The target was a DUF5067 domain-containing protein from Limosilactobacillus: MTKVSFYNGLTADDKKLIVFDYEITNKTNKQIDAIAGWQAVFKAYQSNPNTAGELTVGALPADTSEQILNDQTQTIKKGGTVHCRAAYELASDTKNVTLKAYKGDGGRYLGKHVYKIGTFQDQEFDVGVN

The starting binder was an antibody Fv: VH: QVQLQESGPGLVAPSQSLSITCTVSGFSLTSYGVNWVRQPPGKGLEWLGMITREGITAYNSALKSRLSISKDNSKSQVFLKMNSLHTDDTARYYCARAENSGLYYWGQGTTVTVSS VL: DIVLTQSPASLSASVGETVTITCRASGNVLNLMAWYQQKQGKSPQLLVYYADNLADGVPSRFSGSGSGTQYSLKINSLQPDDFGSYYCQHNYARFTFGGGTKLEIK

Co-folded model of the target and the binder:
């Protein structure tokens, strides 16, 4: 299952992001690197009539839990499920984001999903102090 | 011209609290966040935390229980507070603004000595 | 958290030499790696961002490279002004610095 969120400035350099939250389950006898797996399959785009429009991989939002950070950098045992995040820097605040899937780097096109820009995740300021 | 300048107490006793102010000019705190970094004498750089333009904070996990970052957008000031000081907290403290995923603009830093 | 291991911790070299400093991450930082120079008594200065992009005003004799968990800063034809300390730093989830490399004149 993949959840999509949009972030406004919740990185060290205040980049706007599209963020994918997903779970991966290792059903194989091989050890799996979740980050490498996602990057090998998926590429994100925002339409540009003159170029491919591929988005830059972004830093994770600062509110990413320690559990996600620790789990996604470790090898997943057979039968193990981890929660992972992937982030991309937005090139446009308004254009749709297309996530394309391939069977590995340079492999067969598997499909796409198109996401409209949603509500940016803003943390509320503390009331009364600052 | 982007500038950041730290102002702190100089000397503080152990177990007390540290407060440092970063005053910024040349940009708005509603448009950019600010990072805090420290450097003990003769040692390396340590990221402490940050506050975003939206006022959201993140902290170095090893120090999180003792740190608080806040700001006043109208005064162009960012505040660092650290509680329960140890002599190991002796360092030069910097505020910095990121650009292109790097800390491009730095203040000159302010030295804080934690000693009896 | 992702730990950065910088090598070497110190390095002696002569003007005109070429040196390479390395930074190894304990987990993939997806090219979100920066390099800083710090001269004694001064604030750090950004040299490289996104692993291989030079910051404005940085001489072309500096270059960054790497991907995944392995990154390097190369300085060609050392100048007297290049001696000082160098730090790598990732910002994949939170900013973490390497332990530093002191570059001294031989």
């Amino acid at each position: 299952m993949t959840k999509v969120s949009f972030y406004n400035g919740l990185t060290a350099d205040d980049k706007k992001l599209i963020v994918f939250d997903y779970e991966i389950t290792n059903k194989t006898n091989k050890q799996i690197d979740a980050i490498a797996g996602w990057q090998a399959v998926f590429k994100a785009y925002q339409s540009n009539p003159n170029t491919a429009g591929e988005l830059t991989v972004g830093a994770l939002p600062a509110d990413t839990s320690e559990q996600i950070l620790n789990d996604q950098t470790q090898t997943i045992k057979k039968g193990g499920t981890v929660h992972c995040r992937a982030a991309y820097e937005l090139a446009s605040d308004t254009k749709n984001v297309t996530l394309k899937a391939y069977k590995g780097d340079g492999g067969r096109y598997l499909g796409k999903h198109v996401y409209k820009i949603g509500t940016f995740q803003d943390q509320e300021f503390d009331v009364g102090v600052n | 011209q982007v500038q950041l300048q730290e102002s702190g107490p100089g000397l503080v006793a152990p177990s007390q609290s540290l407060s440092i102010t970063c005053t910024v000019s040349g940009f708005s705190l509603t448009s950019y966040g600010v990072n805090w970094v420290r450097q003990p004498p003769g040692k390396g750089l340590e990221w402490l935390g940050m506050i975003t333009r939206e006022g959201i904070t993140a902290y170095n996990s090893a120090l999180k229980s003792r740190l608080s970052i806040s700001k006043d957008n109208s005064k162009s000031q960012v505040f660092l507070k650290m509680n329960s000081l140890h002599t190991d907290d002796t360092a030069r403290y910097y505020c910095a603004r990121a650009e292109n995923s790097g800390l491009y603009y730095w203040g000159q830093g302010t030295t804080v000595t934690v000693s009896s | 958290d992702i730990v950065l291991t910088q090598s070497p911790a110190s390095l002696s070299a002569s003007v005109g030499e070429t040196v390479t400093i390395t930074c190894r991450a304990s987990g993939n930082v997806l090219n979100l790696m920066a390099w800083y120079q710090q001269k004694q008594g001064k604030s750090p200065q950004l040299l490289v961002y996104y692993a291989d992009n030079l910051a404005d005003g940085v001489p072309s004799r500096f270059s960054g490279s790497g991907s995944g968990t392995q990154y390097s800063l190369k300085i060609n034809s050392l100048q007297p002004d290049d001696f000082g300390s160098y730090y790598c730093q990732h910002n994949y989830a939170r900013f973490t610095f390497g332990g530093g490399t002191k570059l001294e004149i031989k």

Binder residues carry H: or L: for the heavy or light chain, target residues have no prefix, and numbering runs sequentially along each chain.

Let's begin with the site. The heavy chain sat mainly on a loop around Asn8, Leu10, Ala12 and the acidic pair Asp13 and Asp14, with Asp122 and Gln123 alongside. The light chain covered Val57 to Leu60, helical residues including Ile35, Glu66 and Leu69, and Glu89 on a strand.

Every structure and outcome here was predicted by computer, and none was measured. Each variant was built on the best design so far, the working design, and its mutations were kept only if it did better.

## Variant 1

We start with H:Ala98 to Asp and L:Tyr92 to Phe. The alanine, in CDR-H3, had rested against Asp13. The tyrosine, in CDR-L3, had paired backbones with Leu60 and hydrogen-bonded to Gln72.

The predicted effect on binding was strongly unfavorable. No reliable pose emerged, though a carboxylate beside Asp13 would plausibly be repelled.

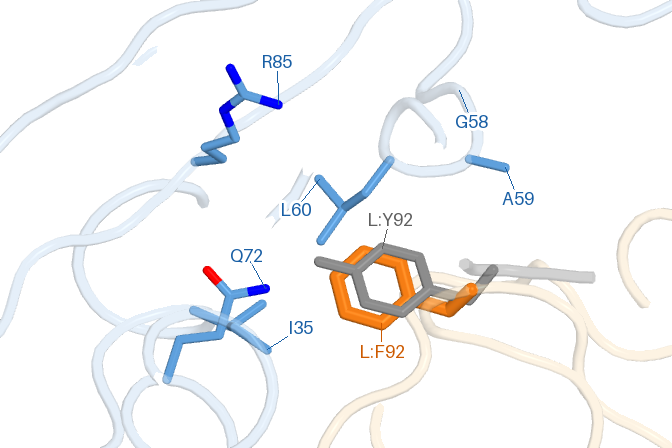
L:Tyr92 to Phe near Ile35, Leu60 and Gln72, with the old side chain gray, the new one orange and target residues blue. The close-ups each come from a single predicted structure, whose polar contacts are dashed; the description keeps to bonds found in a majority of the models.

## Variant 2

Next came H:Arg53 to Leu, L:Asn28 to Met, L:Leu32 to Ile and L:Arg94 to Asn. H:Arg53 had hydrogen-bonded to Asn8, L:Asn28 and L:Leu32 had touched Ile35 and Ala59 respectively, and L:Arg94 had formed a salt bridge with Glu66.

Set against the working design, this was a weaker predicted binder. The pose moved, H:Leu53 lay against Gly9 and Asp14, and L:Asn94 found no stable partner. Removing positive charges from an acidic site may have contributed.

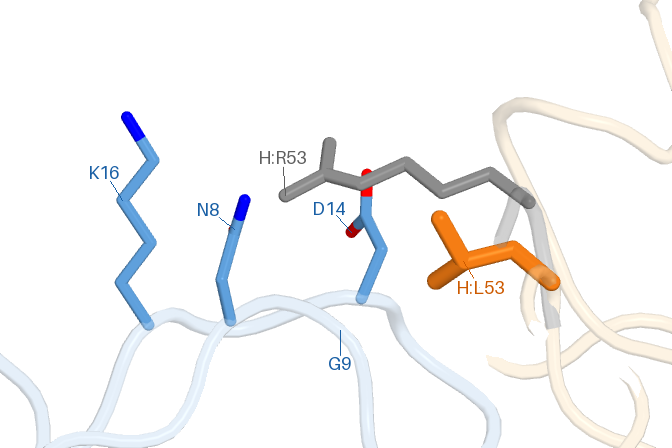
H:Arg53 to Leu beside Asn8, Gly9 and Asp14.

## Variant 3

This variant combined H:Gly33 to Lys, H:Arg53 to Glu, H:Ser101 to Arg and L:Phe95 to Val. The glycine had lacked a steady partner, while the arginine had bonded to Asn8, the serine to Asp13, and the phenylalanine had touched Ala12.

It was predicted to associate far less readily, and could not be placed with confidence. Crowding by the long side chains, or repulsion between H:Glu53 and Asp14, might explain that.

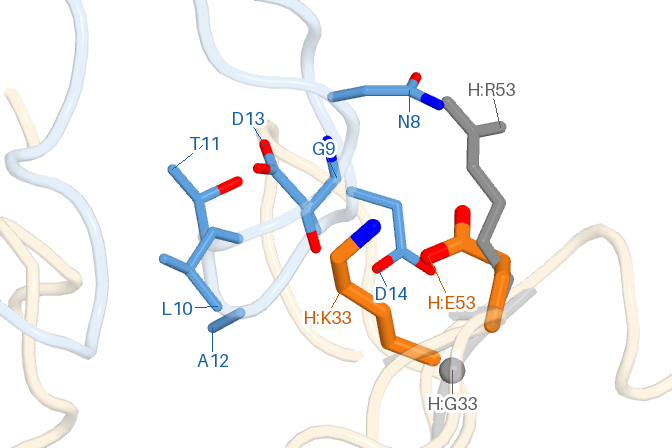
H:Arg53 to Glu and H:Gly33 to Lys, superimposed on the earlier pose beside Asn8 through Asp14.

## Variant 4

In CDR-L3, the mutations were L:Tyr92 to Asn and L:Ala93 to Val. The tyrosine had engaged Leu60 and Gln72, and the alanine Leu69.

Modelled with the target, this seemed a weaker binder. Both new residues touched Leu60, but the Fv shifted, and the backbone pairing and Gln72 bond disappeared. An aromatic ring may help seat this loop, although the valine could share the blame.

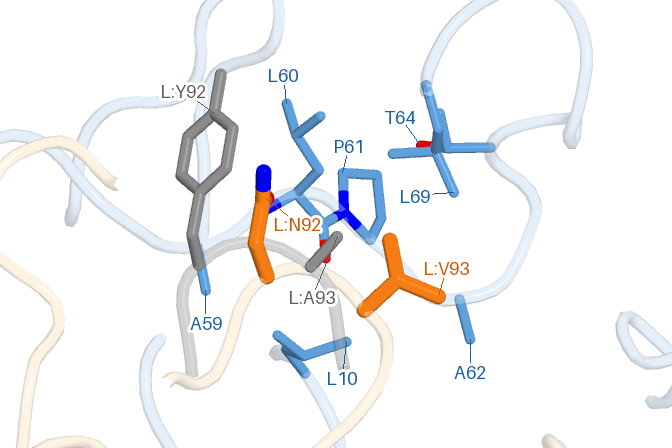
L:Tyr92 to Asn and L:Ala93 to Val around Leu60 and Leu69.

## Variant 5

Now consider H:Gly33 to Ser with H:Ile56 to Tyr. The glycine, in CDR-H1, had made no lasting contact, and the isoleucine, in CDR-H2, had leaned on Leu10 and Gln123.

In sum, the prediction was an improvement, and both mutations entered the working design. H:Ser33 touched Ala12 and hydrogen-bonded to Asp14 and the Thr11 backbone, while H:Tyr56 spanned Leu10 and Ala62. H:Asn100 also gained a bond to Lys15. A small residue fitting snugly against the loop, a broader aromatic surface, or both probably helped.

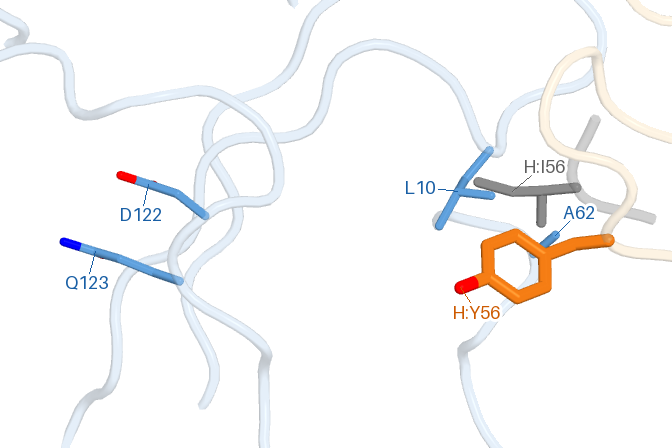
H:Ile56 to Tyr among Leu10, Ala62 and Gln123.

## Variant 6

Here H:Ala98 to Lys accompanied L:Leu32 to His. The alanine had contacted Ala12 and Asp13, and the leucine Ala59.

What followed for predicted binding was impairment. The histidine bonded to the backbones of Val57 and Ala59, but the lysine only grazed Thr11 and Asp14, and heavy-chain bonds to Asn8 and Lys15 vanished. Even a complementary charge may not help where space is short.

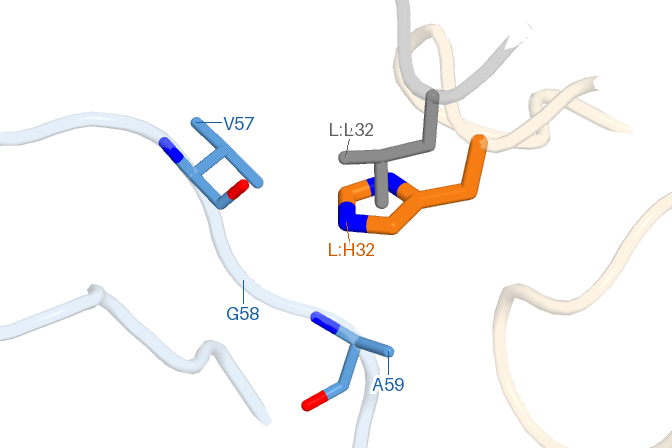
L:Leu32 to His against Val57, Gly58 and Ala59.

## Variant 7

The next set was H:Ser33 to Arg, L:Tyr50 to Asn, L:Tyr92 to Val and L:Arg94 to Lys. The serine had held Thr11, Ala12 and Asp14. L:Tyr50 had bonded to Glu89, L:Tyr92 to Leu60 and Gln72, and L:Arg94 to Glu66.

The computed effect was highly unfavorable for binding. With no trustworthy pose and so many anchors changed together, we cannot single out a cause.

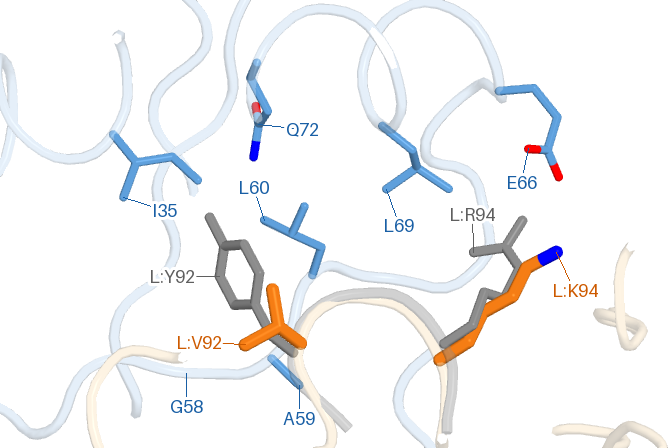
L:Tyr92 to Val and L:Arg94 to Lys, overlaid on the earlier pose near Leu60, Glu66 and Gln72.

## Variant 8

Then came H:Arg53 to Lys, H:Ala98 to Phe, L:Leu30 to Ile and L:Leu32 to Trp. The arginine had bonded to Asn8, and the alanine had met Ala12 and Asp13. L:Leu30 had covered Ile35, Gln39 and Val57, and L:Leu32 had touched Ala59.

Compared with the working design, this was a much weaker binder in the prediction. L:Ile30 kept the same partners, but the pose changed, H:Phe98 landed on Leu10, and H:Ser33 lost its bonds to Asp14. The bulky rings probably displaced the Fv.

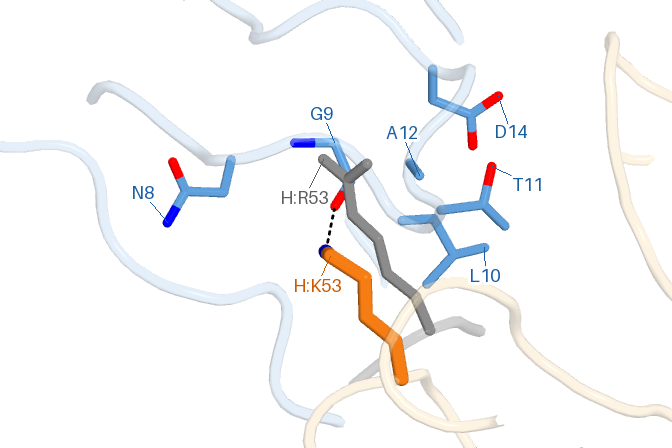
H:Arg53 to Lys near Asn8, Gly9, Leu10 and Thr11.

## Variant 9

This pair was H:Arg53 to Ser and L:Tyr92 to Phe. The arginine had hydrogen-bonded to Asn8, and the tyrosine had engaged Ile35, Leu60 and Gln72.

The variant was expected to associate less readily. The serine merely brushed Gly9 and Asp14, while the phenylalanine kept Ile35 and Leu60 but lacked the Gln72 bond. Serine was perhaps too short to reach Asn8, though this pair alone could not separate the two losses.

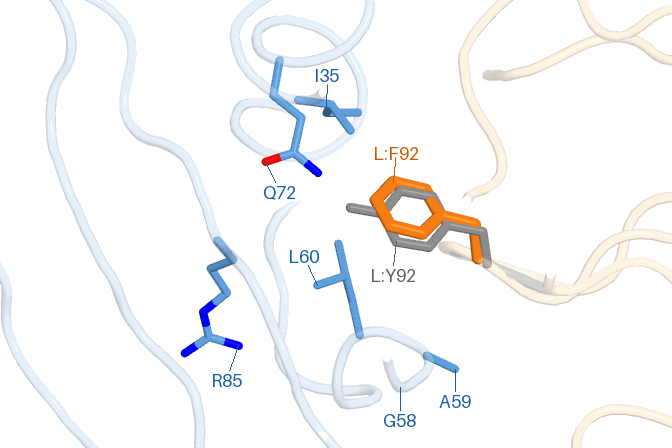
L:Tyr92 to Phe with Ile35, Leu60 and Gln72.

## Variant 10

On the light chain, L:Asn28 to Ser came with L:Tyr50 to Gly. The asparagine had skimmed Ile35, and the tyrosine, in CDR-L2, had hydrogen-bonded to Glu89.

In the modelled complex, binding appeared weaker. The serine settled against Ile35, but the glycine made no consistent contact. Losing the tyrosine's ring and its bond to Glu89 seemed the likelier cause.

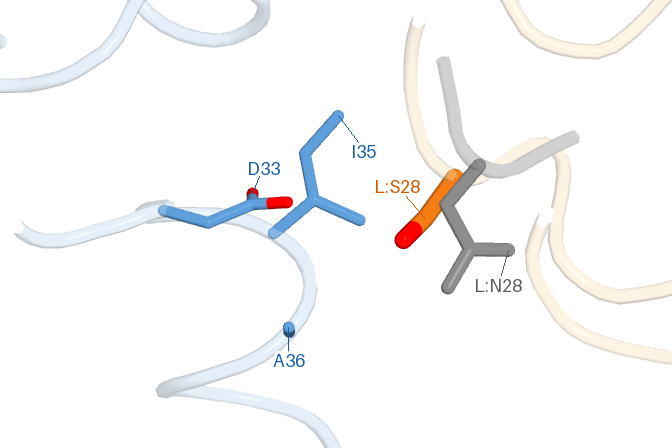
L:Asn28 to Ser beside Asp33, Ile35 and Ala36.

## Variant 11

Back in CDR-H2, the mutations were H:Arg53 to Lys and H:Glu54 to Ile. The arginine had bonded to Asn8. The glutamate had touched Gly9 and, in the starting design, sat close to Asp122.

The computed verdict was an improvement, and both were carried forward. The lysine still bonded to Asn8. The isoleucine nestled among Gly9, Leu10, Asp122 and Phe125, and formed a backbone hydrogen bond with Phe125. Replacing an acid with a hydrophobic group plausibly relieved repulsion and buried more surface, though the lysine may also have contributed.

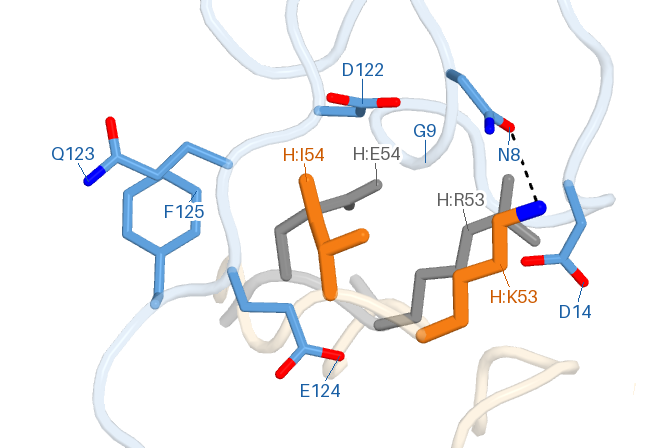
H:Glu54 to Ile and H:Arg53 to Lys near Asn8, Gly9, Asp122 and Phe125.

## Variant 12

The binder was next changed by H:Tyr32 to His, H:Ala58 to Ser, L:Asn91 to His and L:Phe95 to Ile. The tyrosine had only grazed Asp14, the alanine Ala62, and the asparagine Ala12 and Ala59. The phenylalanine had rested on Ala12.

What followed was enhanced predicted binding, so all four joined the working design. H:His32 pressed against Asp14 and L:His91 against Ala12 and Ala59, while contacts at the other two positions changed little. Closer packing by the histidines could explain the gain, but neither was tested alone.

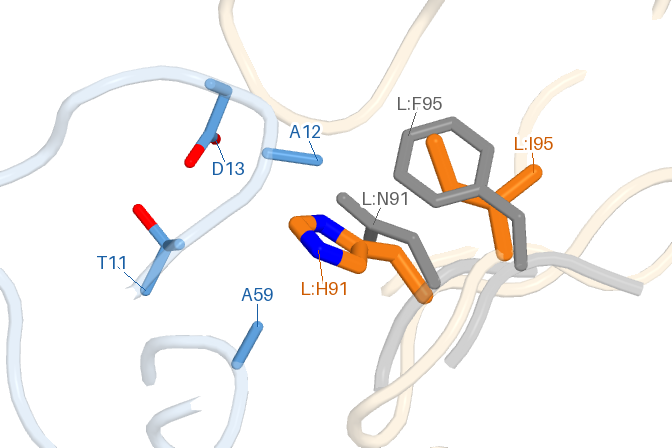
L:Asn91 to His and L:Phe95 to Ile around Ala12 and Ala59.

## Variant 13

Now take H:Ser33 to Arg, H:Ser58 to Ile, H:Ala98 to Val and L:Tyr50 to His. H:Ser33 had held Thr11, Ala12 and Asp14, H:Ser58 had brushed Ala62, the alanine had touched Asp13, and the tyrosine Thr56 and Glu89.

The predicted effect was sharply unfavorable for binding. The arginine did form a salt bridge with Asp14, but the Fv moved, H:Met50 left Thr11 and Ala12, and the Glu89 bond disappeared. Extra bulk against the loop probably cost more than the bridge returned.

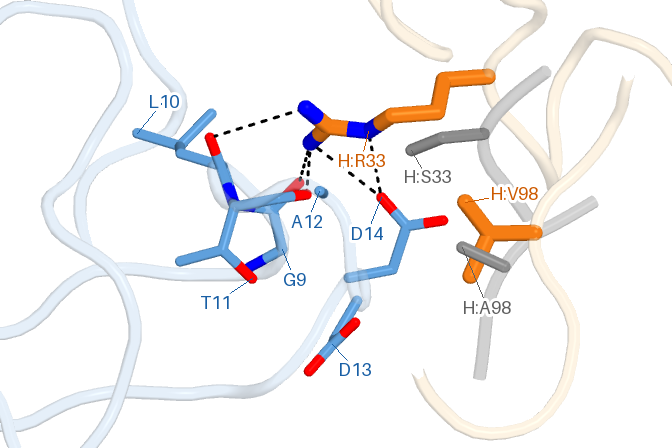
H:Ser33 to Arg and H:Ala98 to Val along Gly9 through Asp14.

## Variant 14

H:Ser33 to Ala and H:Thr52 to Val each removed a hydroxyl. The serine had hydrogen-bonded to Thr11 and Asp14, and the threonine to the Gly9 backbone.

Set against the working design, this was a roughly equivalent predicted binder, and it was not kept. The alanine retained Ala12 and the backbone bond to Asp14, and the valine lay on Gly9 and Leu10. Fit apparently mattered more here than the hydroxyls.

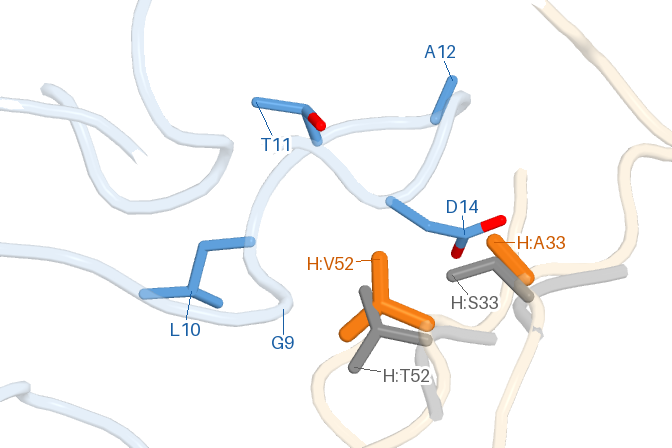
H:Ser33 to Ala and H:Thr52 to Val beside Gly9, Leu10, Ala12 and Asp14.

## Variant 15

Next were H:Tyr56 to Phe and L:Tyr92 to Phe. The first tyrosine had covered Leu10, Ala62, Asp63 and Phe125. The second had touched Thr73 and bonded to Leu60, Leu69 and Gln72.

The variant was predicted to associate about as readily, so the tyrosines stayed. Both rings kept their neighbours and the Leu60 backbone pairing survived, although the bonds to Leu69 and Gln72 went. The rings seemed to do most of the work, which pointed to the heavy-chain mutations in variants 1 and 9.

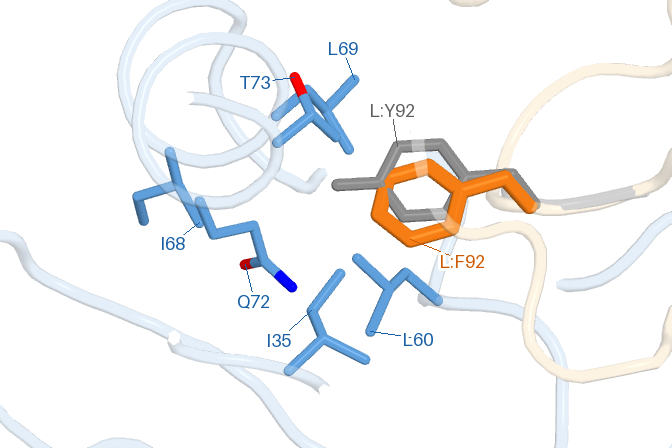
L:Tyr92 to Phe among Leu60, Leu69, Gln72 and Thr73.

## Variant 16

Here the mutations were H:Ile54 to Leu and L:Leu32 to Phe. The isoleucine had contacted Gly9, Asp122 and Phe125, and the leucine Gly58 and Ala59.

Modelled on the target, this seemed a far weaker binder. H:Leu54 kept the Phe125 backbone bond but leaned on Gln123 instead, L:Phe32 added Val57, and CDR-H1 lost contacts with Thr11, Ala12 and Asp14. Altered branching, a larger ring, or both may have disturbed the heavy chain's fit.

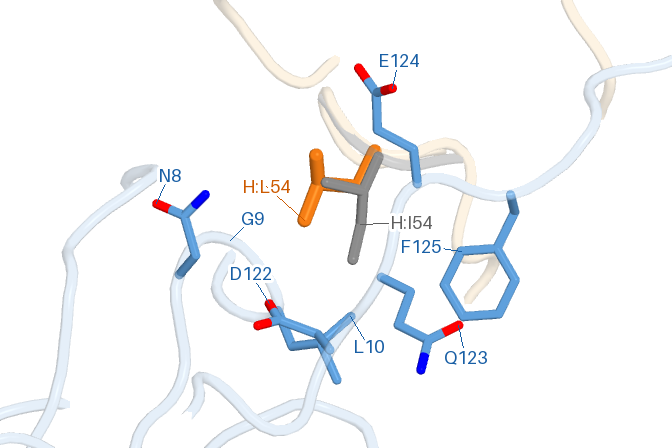
H:Ile54 to Leu near Gly9, Asp122, Gln123 and Phe125.

## Variant 17

This variant paired H:Ser58 to Gly with H:Asn100 to Pro. The serine had skimmed Ala62, and the asparagine had hydrogen-bonded to Lys15.

The prediction amounted to a large setback. The glycine had no steady partner, the proline touched Lys15 without bonding, and the pose slid, costing CDR-H1 contacts with Ala12 and Asp14. Proline restricts the backbone and may have reshaped CDR-H3, while glycine may have loosened CDR-H2.

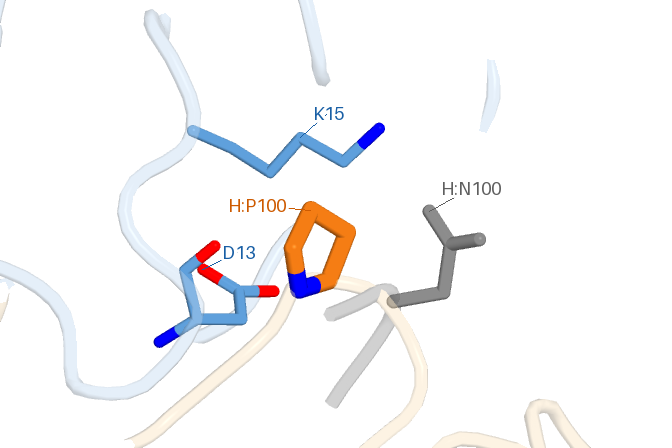
H:Asn100 to Pro beside Asp13 and Lys15.

## What the target wanted

The best design was variant 12, with a confidently modelled interface and far better predicted binding than the start. It carried H:His32, H:Ser33, H:Lys53, H:Ile54, H:Tyr56, H:Ser58, L:His91 and L:Ile95.

Its sequence was: VH: QVQLQESGPGLVAPSQSLSITCTVSGFSLTSHSVNWVRQPPGKGLEWLGMITKIGYTSYNSALKSRLSISKDNSKSQVFLKMNSLHTDDTARYYCARAENSGLYYWGQGTTVTVSS VL: DIVLTQSPASLSASVGETVTITCRASGNVLNLMAWYQQKQGKSPQLLVYYADNLADGVPSRFSGSGSGTQYSLKINSLQPDDFGSYYCQHHYARITFGGGTKLEIK

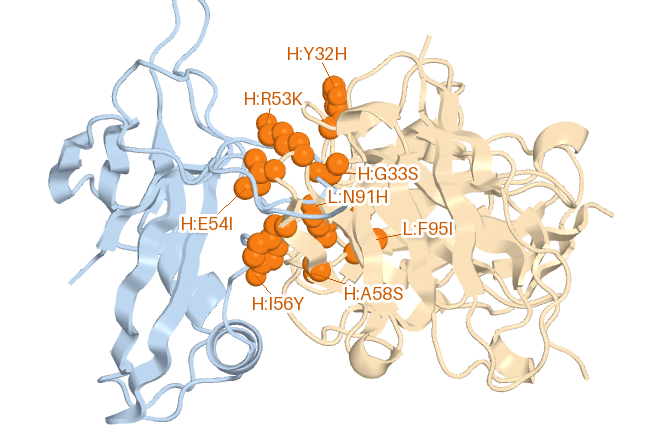
The whole final complex, with the target pale blue, the binder pale orange and side chains that differ from the start as orange spheres.

So what should you take away? The predictions favored a close fit around the loop from Asn8 to Lys15: serine or alanine at H:33, alanine at H:98, and hydrogen bonds from H:Asn100 and H:Ser101. In CDR-H2, they favored a long, positive side chain at H:53 reaching Asn8, isoleucine at H:54 against Phe125, and an aromatic ring at H:56.

On the light chain, they favored an aromatic L:92 paired with the Leu60 backbone, its hydroxyl apparently optional. The best design also held L:His91 against Ala12 and Ala59, L:Leu32 on Gly58 and Ala59, L:Tyr50 on Glu89 and L:Arg94 on Glu66.

Because mutations always came in groups, these preferences remain inferences. Still, the predictions argued against bulk at H:33, H:98 or L:32, acids facing the target's aspartates, and proline at H:100. They favored new contacts that left the grip on the central loop intact.